Mutating a minibinder against a Prevotellaceae glycoside hydrolase family 2 protein

The starting design is a 70-residue minibinder that lays its beta sheet against strands and loops of a glycoside hydrolase family 2 domain-containing protein from Prevotellaceae.

Starting design: GHYVDRRVVERLLSEYGKVVFINDELSMYRVIDGDEVATVVVYSIDRVSVHGPEDFVIDKDKLRRLFEEQ

Target, possibly one domain of the full protein: MALKLVPDMETWHADGKDLMHVHIYAVDKKGRRVLNVKDAKAFDKLTFTVKGDANIVAVDNGNIASDELHIGKIQLEKSIQRNLFQGSALVILRAGDKPGKIELSVAGEKMRAKKLVLNTK

The predicted pose of the binder on its target:
């Protein structure tokens, strides 16, 4: 099994405010979404890391038992850990104000990091 | 400029399940339908993200129409 990283928009502005949504999916060897990740160690406690002039503002996996975002704690991070829930998560990034290359990396204990290169304009 | 009226979003999303407003800064909503949970982020009328079960789809055109009636 592997990860698939899907950005939600074609444009991402370096205005210090603009957001980019990146969908994270666990997929099988044929690229089909896997809802029940029973080999959890591969996708347990994934580390999301951003390089470049942007920050992680949220990683949401939809788990209703985890209400961290509900209490209004949005932190601008370069790295955060989160499990997938039902084989997926949503990463929300906020751009800084310096146009350039942004790299999102997602890594687990037993997998090579999967990387997505984005650009702000 | 990019803020979207919470009441309009909740009105649309309630057609799909139980709606919980989970983050004001991100305009982030959870939609719950039994065991299925989706996350909807409404940054602006033209920037709506839906994340959840593969078959979970919202009517974004209806959302736009509801905003235009405001």
């Amino acid at each position: 099994m592997a990860l698939k990283l899907v950005p939600d928009m074609e444009t991402w502005h370096a205005d210090g405010k603009d957001l980019m949504h990146v969908h994270i999916y666990a997929v099988d060897k044929k690229g089909r979404r896997v809802l029940n990740v029973k080999d959890a160690k591969a996708f347990d406690k994934l580390t999301f890391t951003v390089k470049g002039d942007a920050n992680i503002v949220a990683v949401d996996n939809g788990n209703i038992a985890s209400d961290e975002l509900h209490i209004g704690k949005i932190q601008l991070e370069k790295s955060i850990q989160r499990n997938l829930f039902q084989g997926s998560a949503l990463v929300i990034l906020r751009a800084g104000d310096k146009p350039g290359k942004i790299e999102l990396s997602v890594a687990g204990e037993k997998m090579r990091a999967k990387k997505l290169v984005l650009n702000t304009k | 400029g990019h803020y979207v009226d919470r009441r309009v979003v909740e009105r649309l999303l309630s057609e799909y399940g139980k709606v919980v407003f989970i983050n004001d800064e991100l305009s982030m909503y959870r939609v719950i339908d039994g065991d299925e949970v989706a996350t909807v982020v409404v940054y602006s009328i033209d920037r709506v993200s839906v994340h959840g079960p593969e078959d979970f789809v919202i009517d974004k055109d209806k959302l736009r129409r509801l905003f235009e009636e405001q």

On one side of the interface, binder L26 and M28 meet a hydrophobic patch formed by target V57, I74 and I92, while binder R30 and T39 make polar contacts with target D60. On the other, the binder's fourth strand presents R47 to target D18, S49 to target D8 and H21, and H51 to target H23 and S88.

All structures and outcomes here come from computer prediction, with nothing measured in a lab. Each mutant is made from, and compared with, the current lead, meaning the best design so far.

1. What does G52L do to the binder's predicted binding strength? Result: It decreases. Binder G52 sits in the loop after the fourth strand, where its backbone hydrogen bonds to target R33. With leucine there, the binder cannot be placed reliably, so the new contacts are unknown. The loop may need a backbone shape that glycine adopts more easily. The starting design remains the current lead.

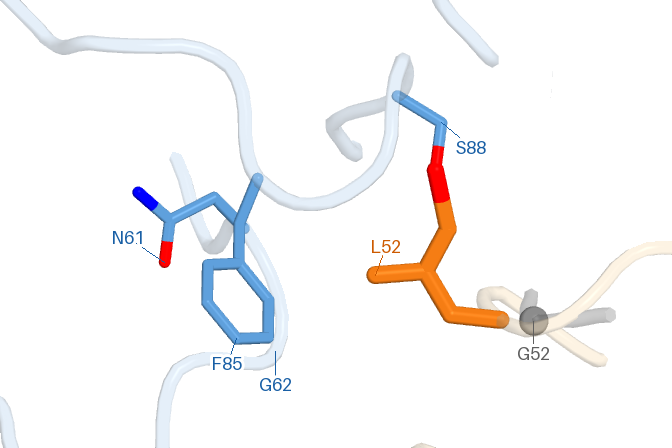
G52L, with the old residue in gray, the new side chain in orange, and target N61, G62, F85 and S88 in blue. Each close-up shows one of several predicted models, with close polar atoms joined by dashes; a bond that most other predictions lack is treated as absent in the text.

2. Does N23D undermine what the current lead does well against the target? Result: No, predicted binding keeps pace. Binder N23, on the first strand, only grazes target G72 and I74. Aspartate rests against target I71 and forms a salt bridge with target K73. That pairing may only repay the cost of drawing two charges away from water, and the mutation is not kept.

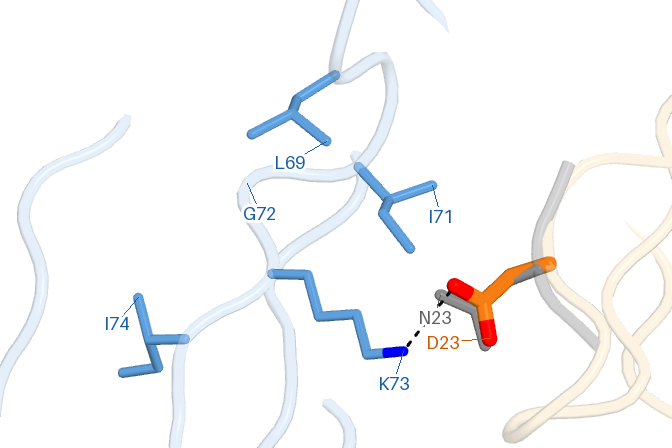
N23D beside target L69, I71, G72, K73 and I74.

3. True or false: D33K+E36R would cost the binder some of its binding. Result: False; it is predicted to gain binding. These positions on the second and third strands make no lasting target contact before or after. Elsewhere, binder E25 gains a hydrogen bond to the backbone of target I74, and binder K60 a salt bridge with target D8. Replacing two acids with two bases may act through overall charge, though neither mutation can be credited alone. Both enter the current lead.

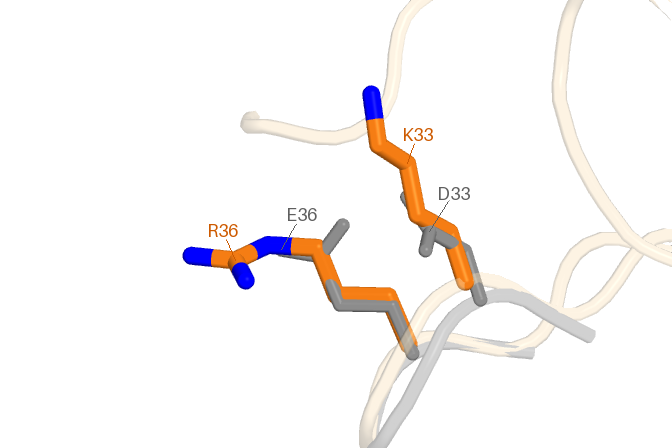
D33K+E36R, with no target residue near enough to draw.

4. Which word fits the L26G+D46P mutant's predicted binding: stronger or weaker? Result: Weaker, by a large margin. In the current lead, binder L26 leans on target I74 from a loop, while binder D46, in another loop, has no stable target partner. The mutant's position on the target is too uncertain to read. Glycine removes a hydrophobic side chain and proline constrains the backbone, so either could be responsible. The pair is dropped.

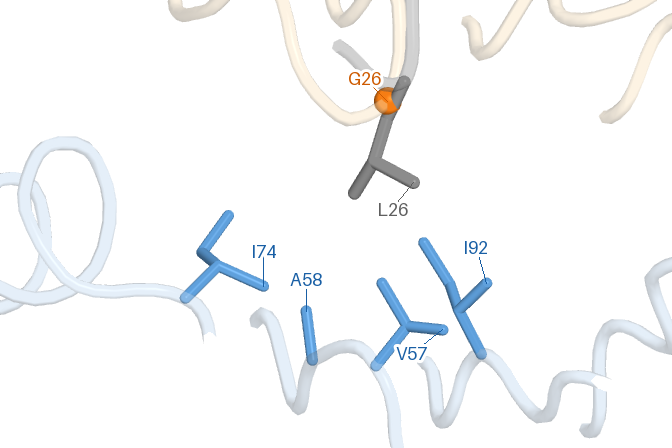
L26G with target V57, A58, I74 and I92.

5. Would you expect V41A to loosen the binder's hold? Result: No, the modelled hold is about unchanged. Binder V41, on the third strand, lies against target H21, which the shorter alanine hardly reaches. Binder M28 gains contact with target I92, while binder R47 loses its hydrogen bond to the backbone of target L19. These shifts may roughly cancel, and valine stays.

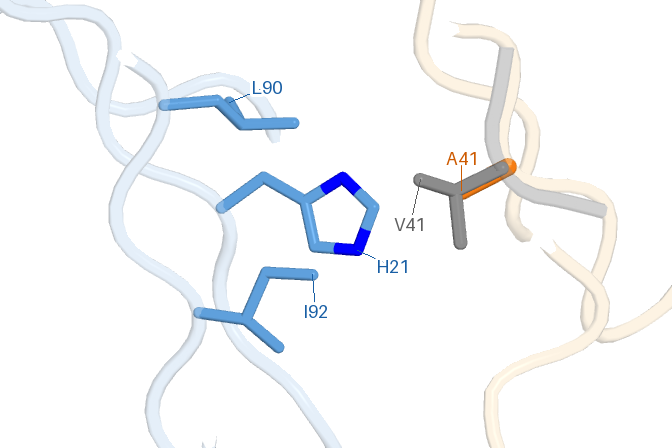
V41A facing target H21, L90 and I92.

6. How does H51Y+P53Y affect computed binding strength? Result: It falls sharply. Binder H51 hydrogen bonds to target H23, S88 and the backbone of A89, and nestles against target Y25 and L90. Tyrosine keeps only a contact with A89 from that set and turns to target N61. In the following loop, binder P53 just brushes target R33, whereas Y53 hydrogen bonds to target Q86. The bond from binder G52 to target R33 also disappears. Losing the histidine's network is a plausible cause, but the two mutations are not separated, and neither is kept.

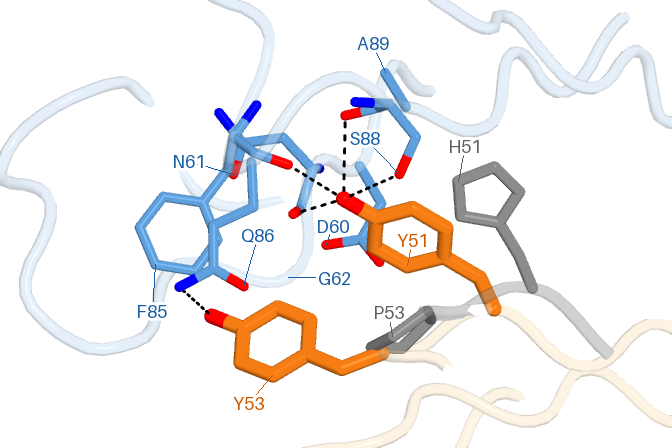
H51Y+P53Y among target residues including N61, Q86, S88 and A89.

7. Does S49H undermine the current lead's grip on the target? Result: Yes, predicted binding weakens. Binder S49, on the fourth strand, hydrogen bonds to target D8 and H21. Histidine keeps the bond to D8 and adds contact with target M9, but gives up the bond to H21. Binder R47 also loses its bond to the backbone of target L19, and binder K60 its salt bridge with target D8. The rigid ring may fit awkwardly among these polar groups, and serine stays.

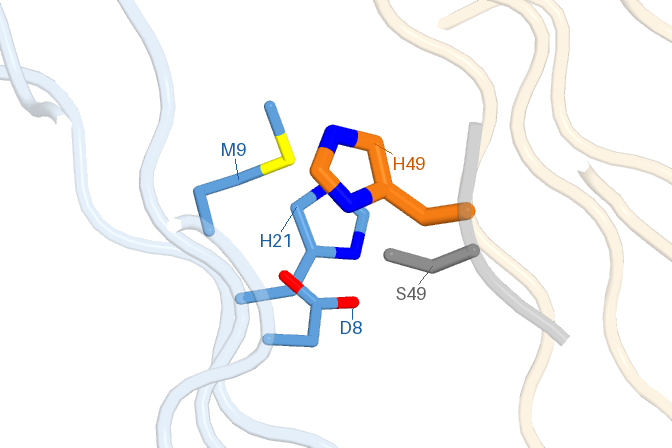
S49H next to target D8, M9 and H21.

8. True or false: E54D would cost the binder some binding. Result: True, binding is predicted to drop. Binder E54 lies against target R33 from a loop, and aspartate keeps that contact while adding a salt bridge to it. However, the hydrogen bond from binder E25 to target I74 and the salt bridge from binder K60 to target D8 both vanish. The shorter side chain may gain its local pairing at the expense of the wider fit. The current lead stands.

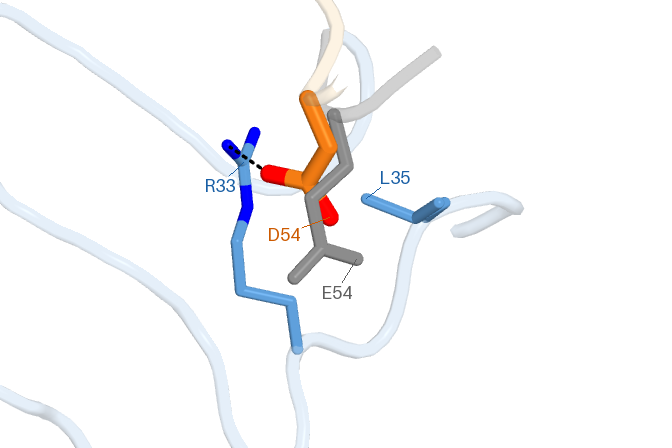
E54D with target R33 and L35.

9. Is stronger or weaker the word for V50L's predicted binding? Result: Weaker. At this fourth-strand position, valine and leucine alike only skim target H23, so the local contacts do not explain the result. Binder M28 gains contact with target I92, but the same E25 and K60 bonds are lost as in the previous mutant. Beta-branched valine may support the strand better, and it is retained.

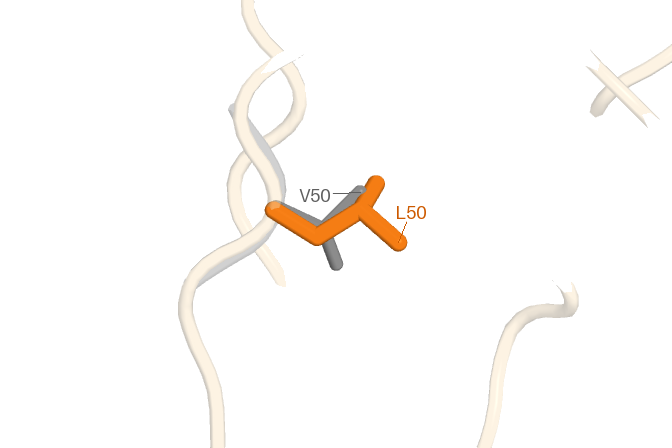
V50L, with no target residue within drawing range.

10. Would you expect V8K to loosen the hold on the target? Result: No, it tightens the predicted hold. Position 8 is in the binder's first helix, and neither valine nor lysine touches the target consistently. The only new contact is between binder V37 and target G62, which hardly accounts for the gain. An indirect effect of charge or of lysine's greater liking for helices is possible. V8K joins D33K+E36R in the current lead.

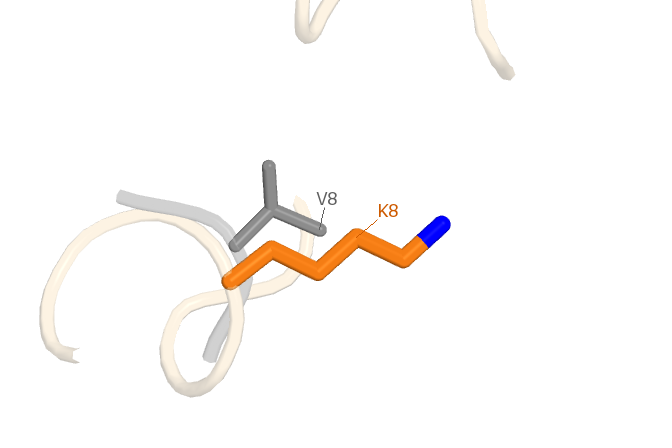
V8K, with no target residue close enough to show.

11. What is the impact of D5E on predicted binding strength? Result: It is essentially unaffected. This binder loop position has no persistent target contact with either acid, and the charge is conserved. Binder I32 picks up contact with target I64 without evident benefit, so the mutation is not carried forward.

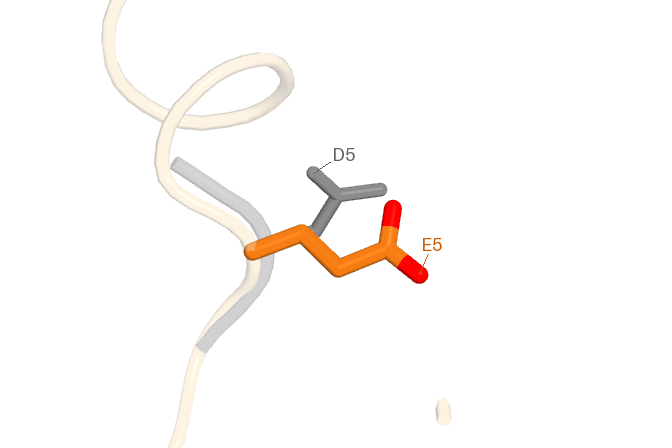
D5E, too far from the target for any of its residues to appear.

12. Does R47L+G52K undermine what the current lead already does well? Result: Yes, predicted binding suffers greatly. Binder R47 forms a salt bridge with target D18, hydrogen bonds to the backbone of target T11 and L19, and touches target M9. Leucine's side chain can make none of those polar links and simply rests on target L19 and H21. Binder K52 preserves glycine's backbone bond to target R33. The contacts point toward the lost arginine, but replacing G52 alone is also unfavorable in mutant 1, so both may contribute. The pair is dropped.

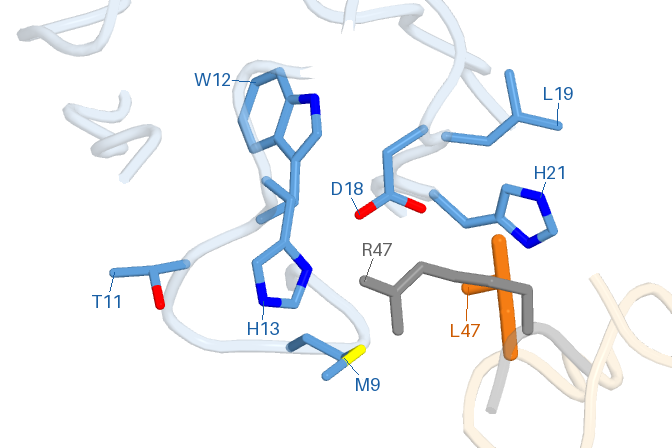
R47L among target residues including M9, T11, D18, L19 and H21.

13. True or false: M28Y would cost the binder part of its binding. Result: True, some predicted binding is lost. Binder M28, on the second strand, sits against target I92. Tyrosine instead contacts and hydrogen bonds to target D60, while binder L26 gains contact with target L19. Flexible, nonpolar methionine probably suits the hydrophobic patch better than a bulky ring with a polar tip, and it stays.

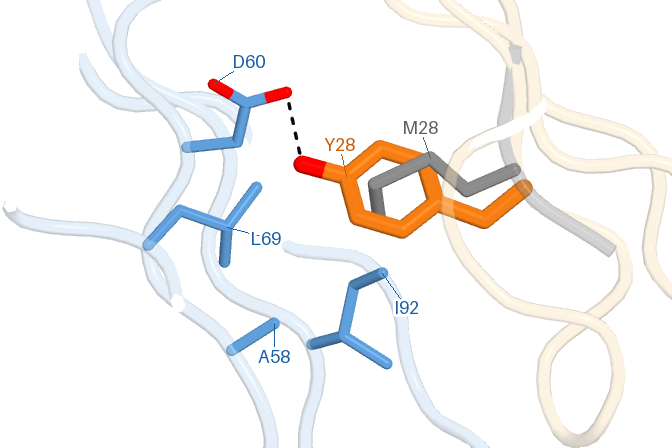
M28Y near target A58, D60, L69 and I92.

14. Which describes the S49M mutant's computed binding: stronger or weaker? Result: Neither; about equal. Methionine gives up serine's hydrogen bonds and spreads across target D8, H21, H23 and L90. Binder L26 loses contact with target I74, and binder Y43 and R47 lose links to target L19. The new packing seems to offset these losses, which suggests that size alone is not the trouble with S49H. The current lead keeps serine.

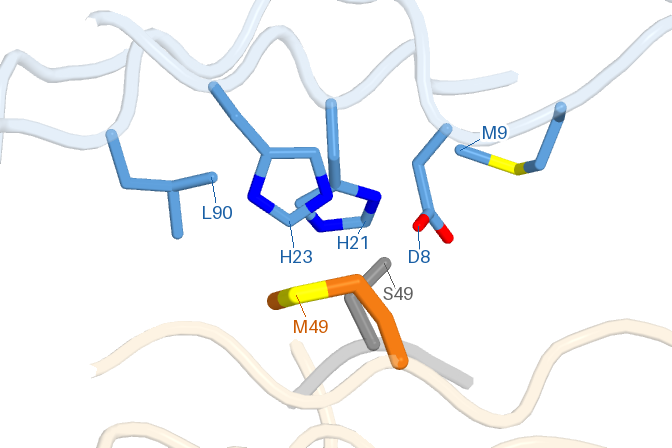
S49M against target D8, M9, H21, H23 and L90.

15. Would you expect F21L to loosen the binder's grip? Result: No, the modelled grip tightens. Neither phenylalanine nor leucine at this first-strand position makes a sustained target contact. Around it, however, binder I22 now meets target D60, binder L26 meets target L19, and binder M28 meets target A58. The smaller side chain may let the sheet settle more closely on the target. F21L enters the current lead.

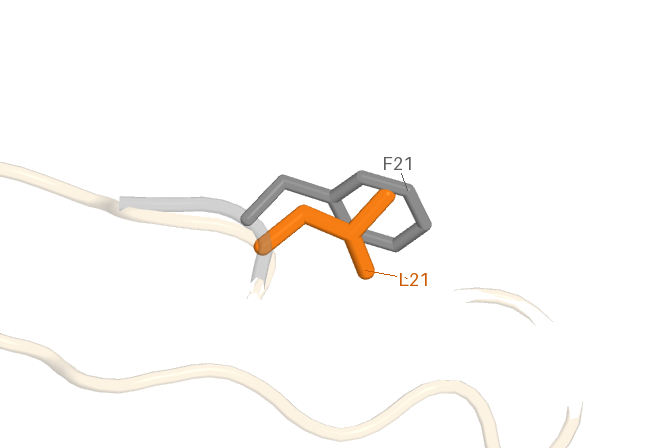
F21L, with no target residue near enough to include.

16. What effect does R30Y have on predicted binding strength? Result: It decreases. Binder R30, on the second strand, forms a salt bridge with target D60 and lies along target G62 and I64. Tyrosine keeps these neighbors and adds target L69, but offers D60 a hydrogen bond without an opposite charge. The contacts gained with F21L also disappear. Charge pairing appears to matter more here than added surface, and arginine stays.

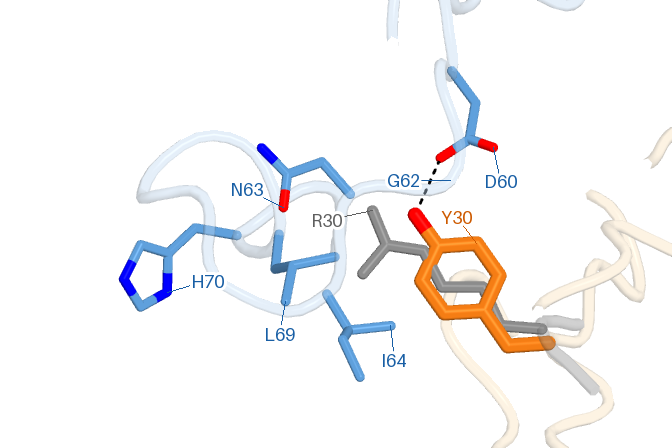
R30Y with target residues including D60, G62, I64 and L69.

17. Does V41A+I45E undermine the current lead's hold? Result: Yes, predicted binding weakens. Binder V41's contact with target H21 gives way to alanine's faint touch on target H21 and I92. Binder loop position 45 has no regular target contact as either isoleucine or glutamate, and binder M28 loses contact with target D60. V41A alone is neutral in mutant 5, which casts suspicion on I45E, although the current lead has changed since then. Neither mutation is kept.

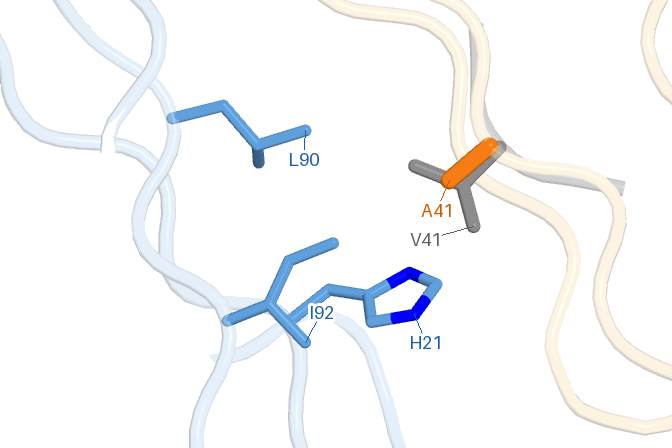
V41A beside target H21, L90 and I92.

The best design overall is mutant 15, which carries V8K+F21L+D33K+E36R. It is predicted to bind far better than the starting design, and its interface is modelled with confidence.

Final design: GHYVDRRKVERLLSEYGKVVLINDELSMYRVIKGDRVATVVVYSIDRVSVHGPEDFVIDKDKLRRLFEEQ

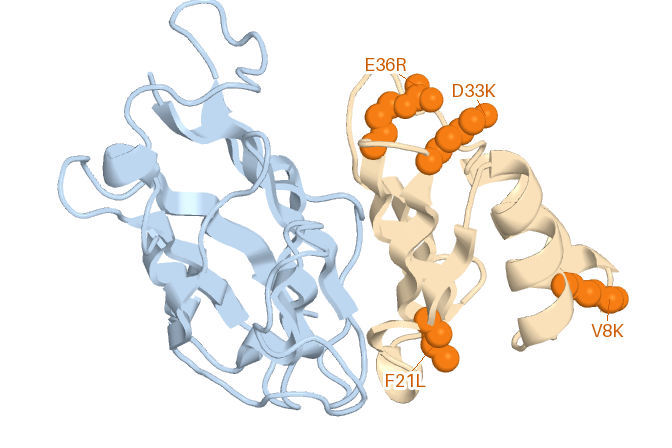
The whole final complex, with the target in pale blue, the binder in pale orange, and the side chains changed by V8K+F21L+D33K+E36R as orange spheres.

What does this target want from a binder? The predictions favor a sheet that combines polar anchors with hydrophobic packing. On the binder, that means arginine at 30 for target D60, arginine at 47 for target D18 and the nearby backbone, and histidine at 51 for target H23 and S88. Nonpolar binder L26 and M28 cover the patch around target I74 and I92, and glycine suits the binder loop at 52. The evidence for L26, R47 and H51 is less direct, since each is changed only alongside another mutation. There is some freedom at binder position 49, which accepts serine or methionine but disfavors histidine, and at 41, which tolerates alanine as a single mutation.

The predictions argue against tyrosine at binder positions 28 and 30, and against assuming that conservative swaps such as V50L and E54D are harmless or that a new salt bridge must help. All the predicted gains come from leaving the contact residues in place and changing positions outside the interface, with added positive charge or a smaller hydrophobic side chain at binder position 21.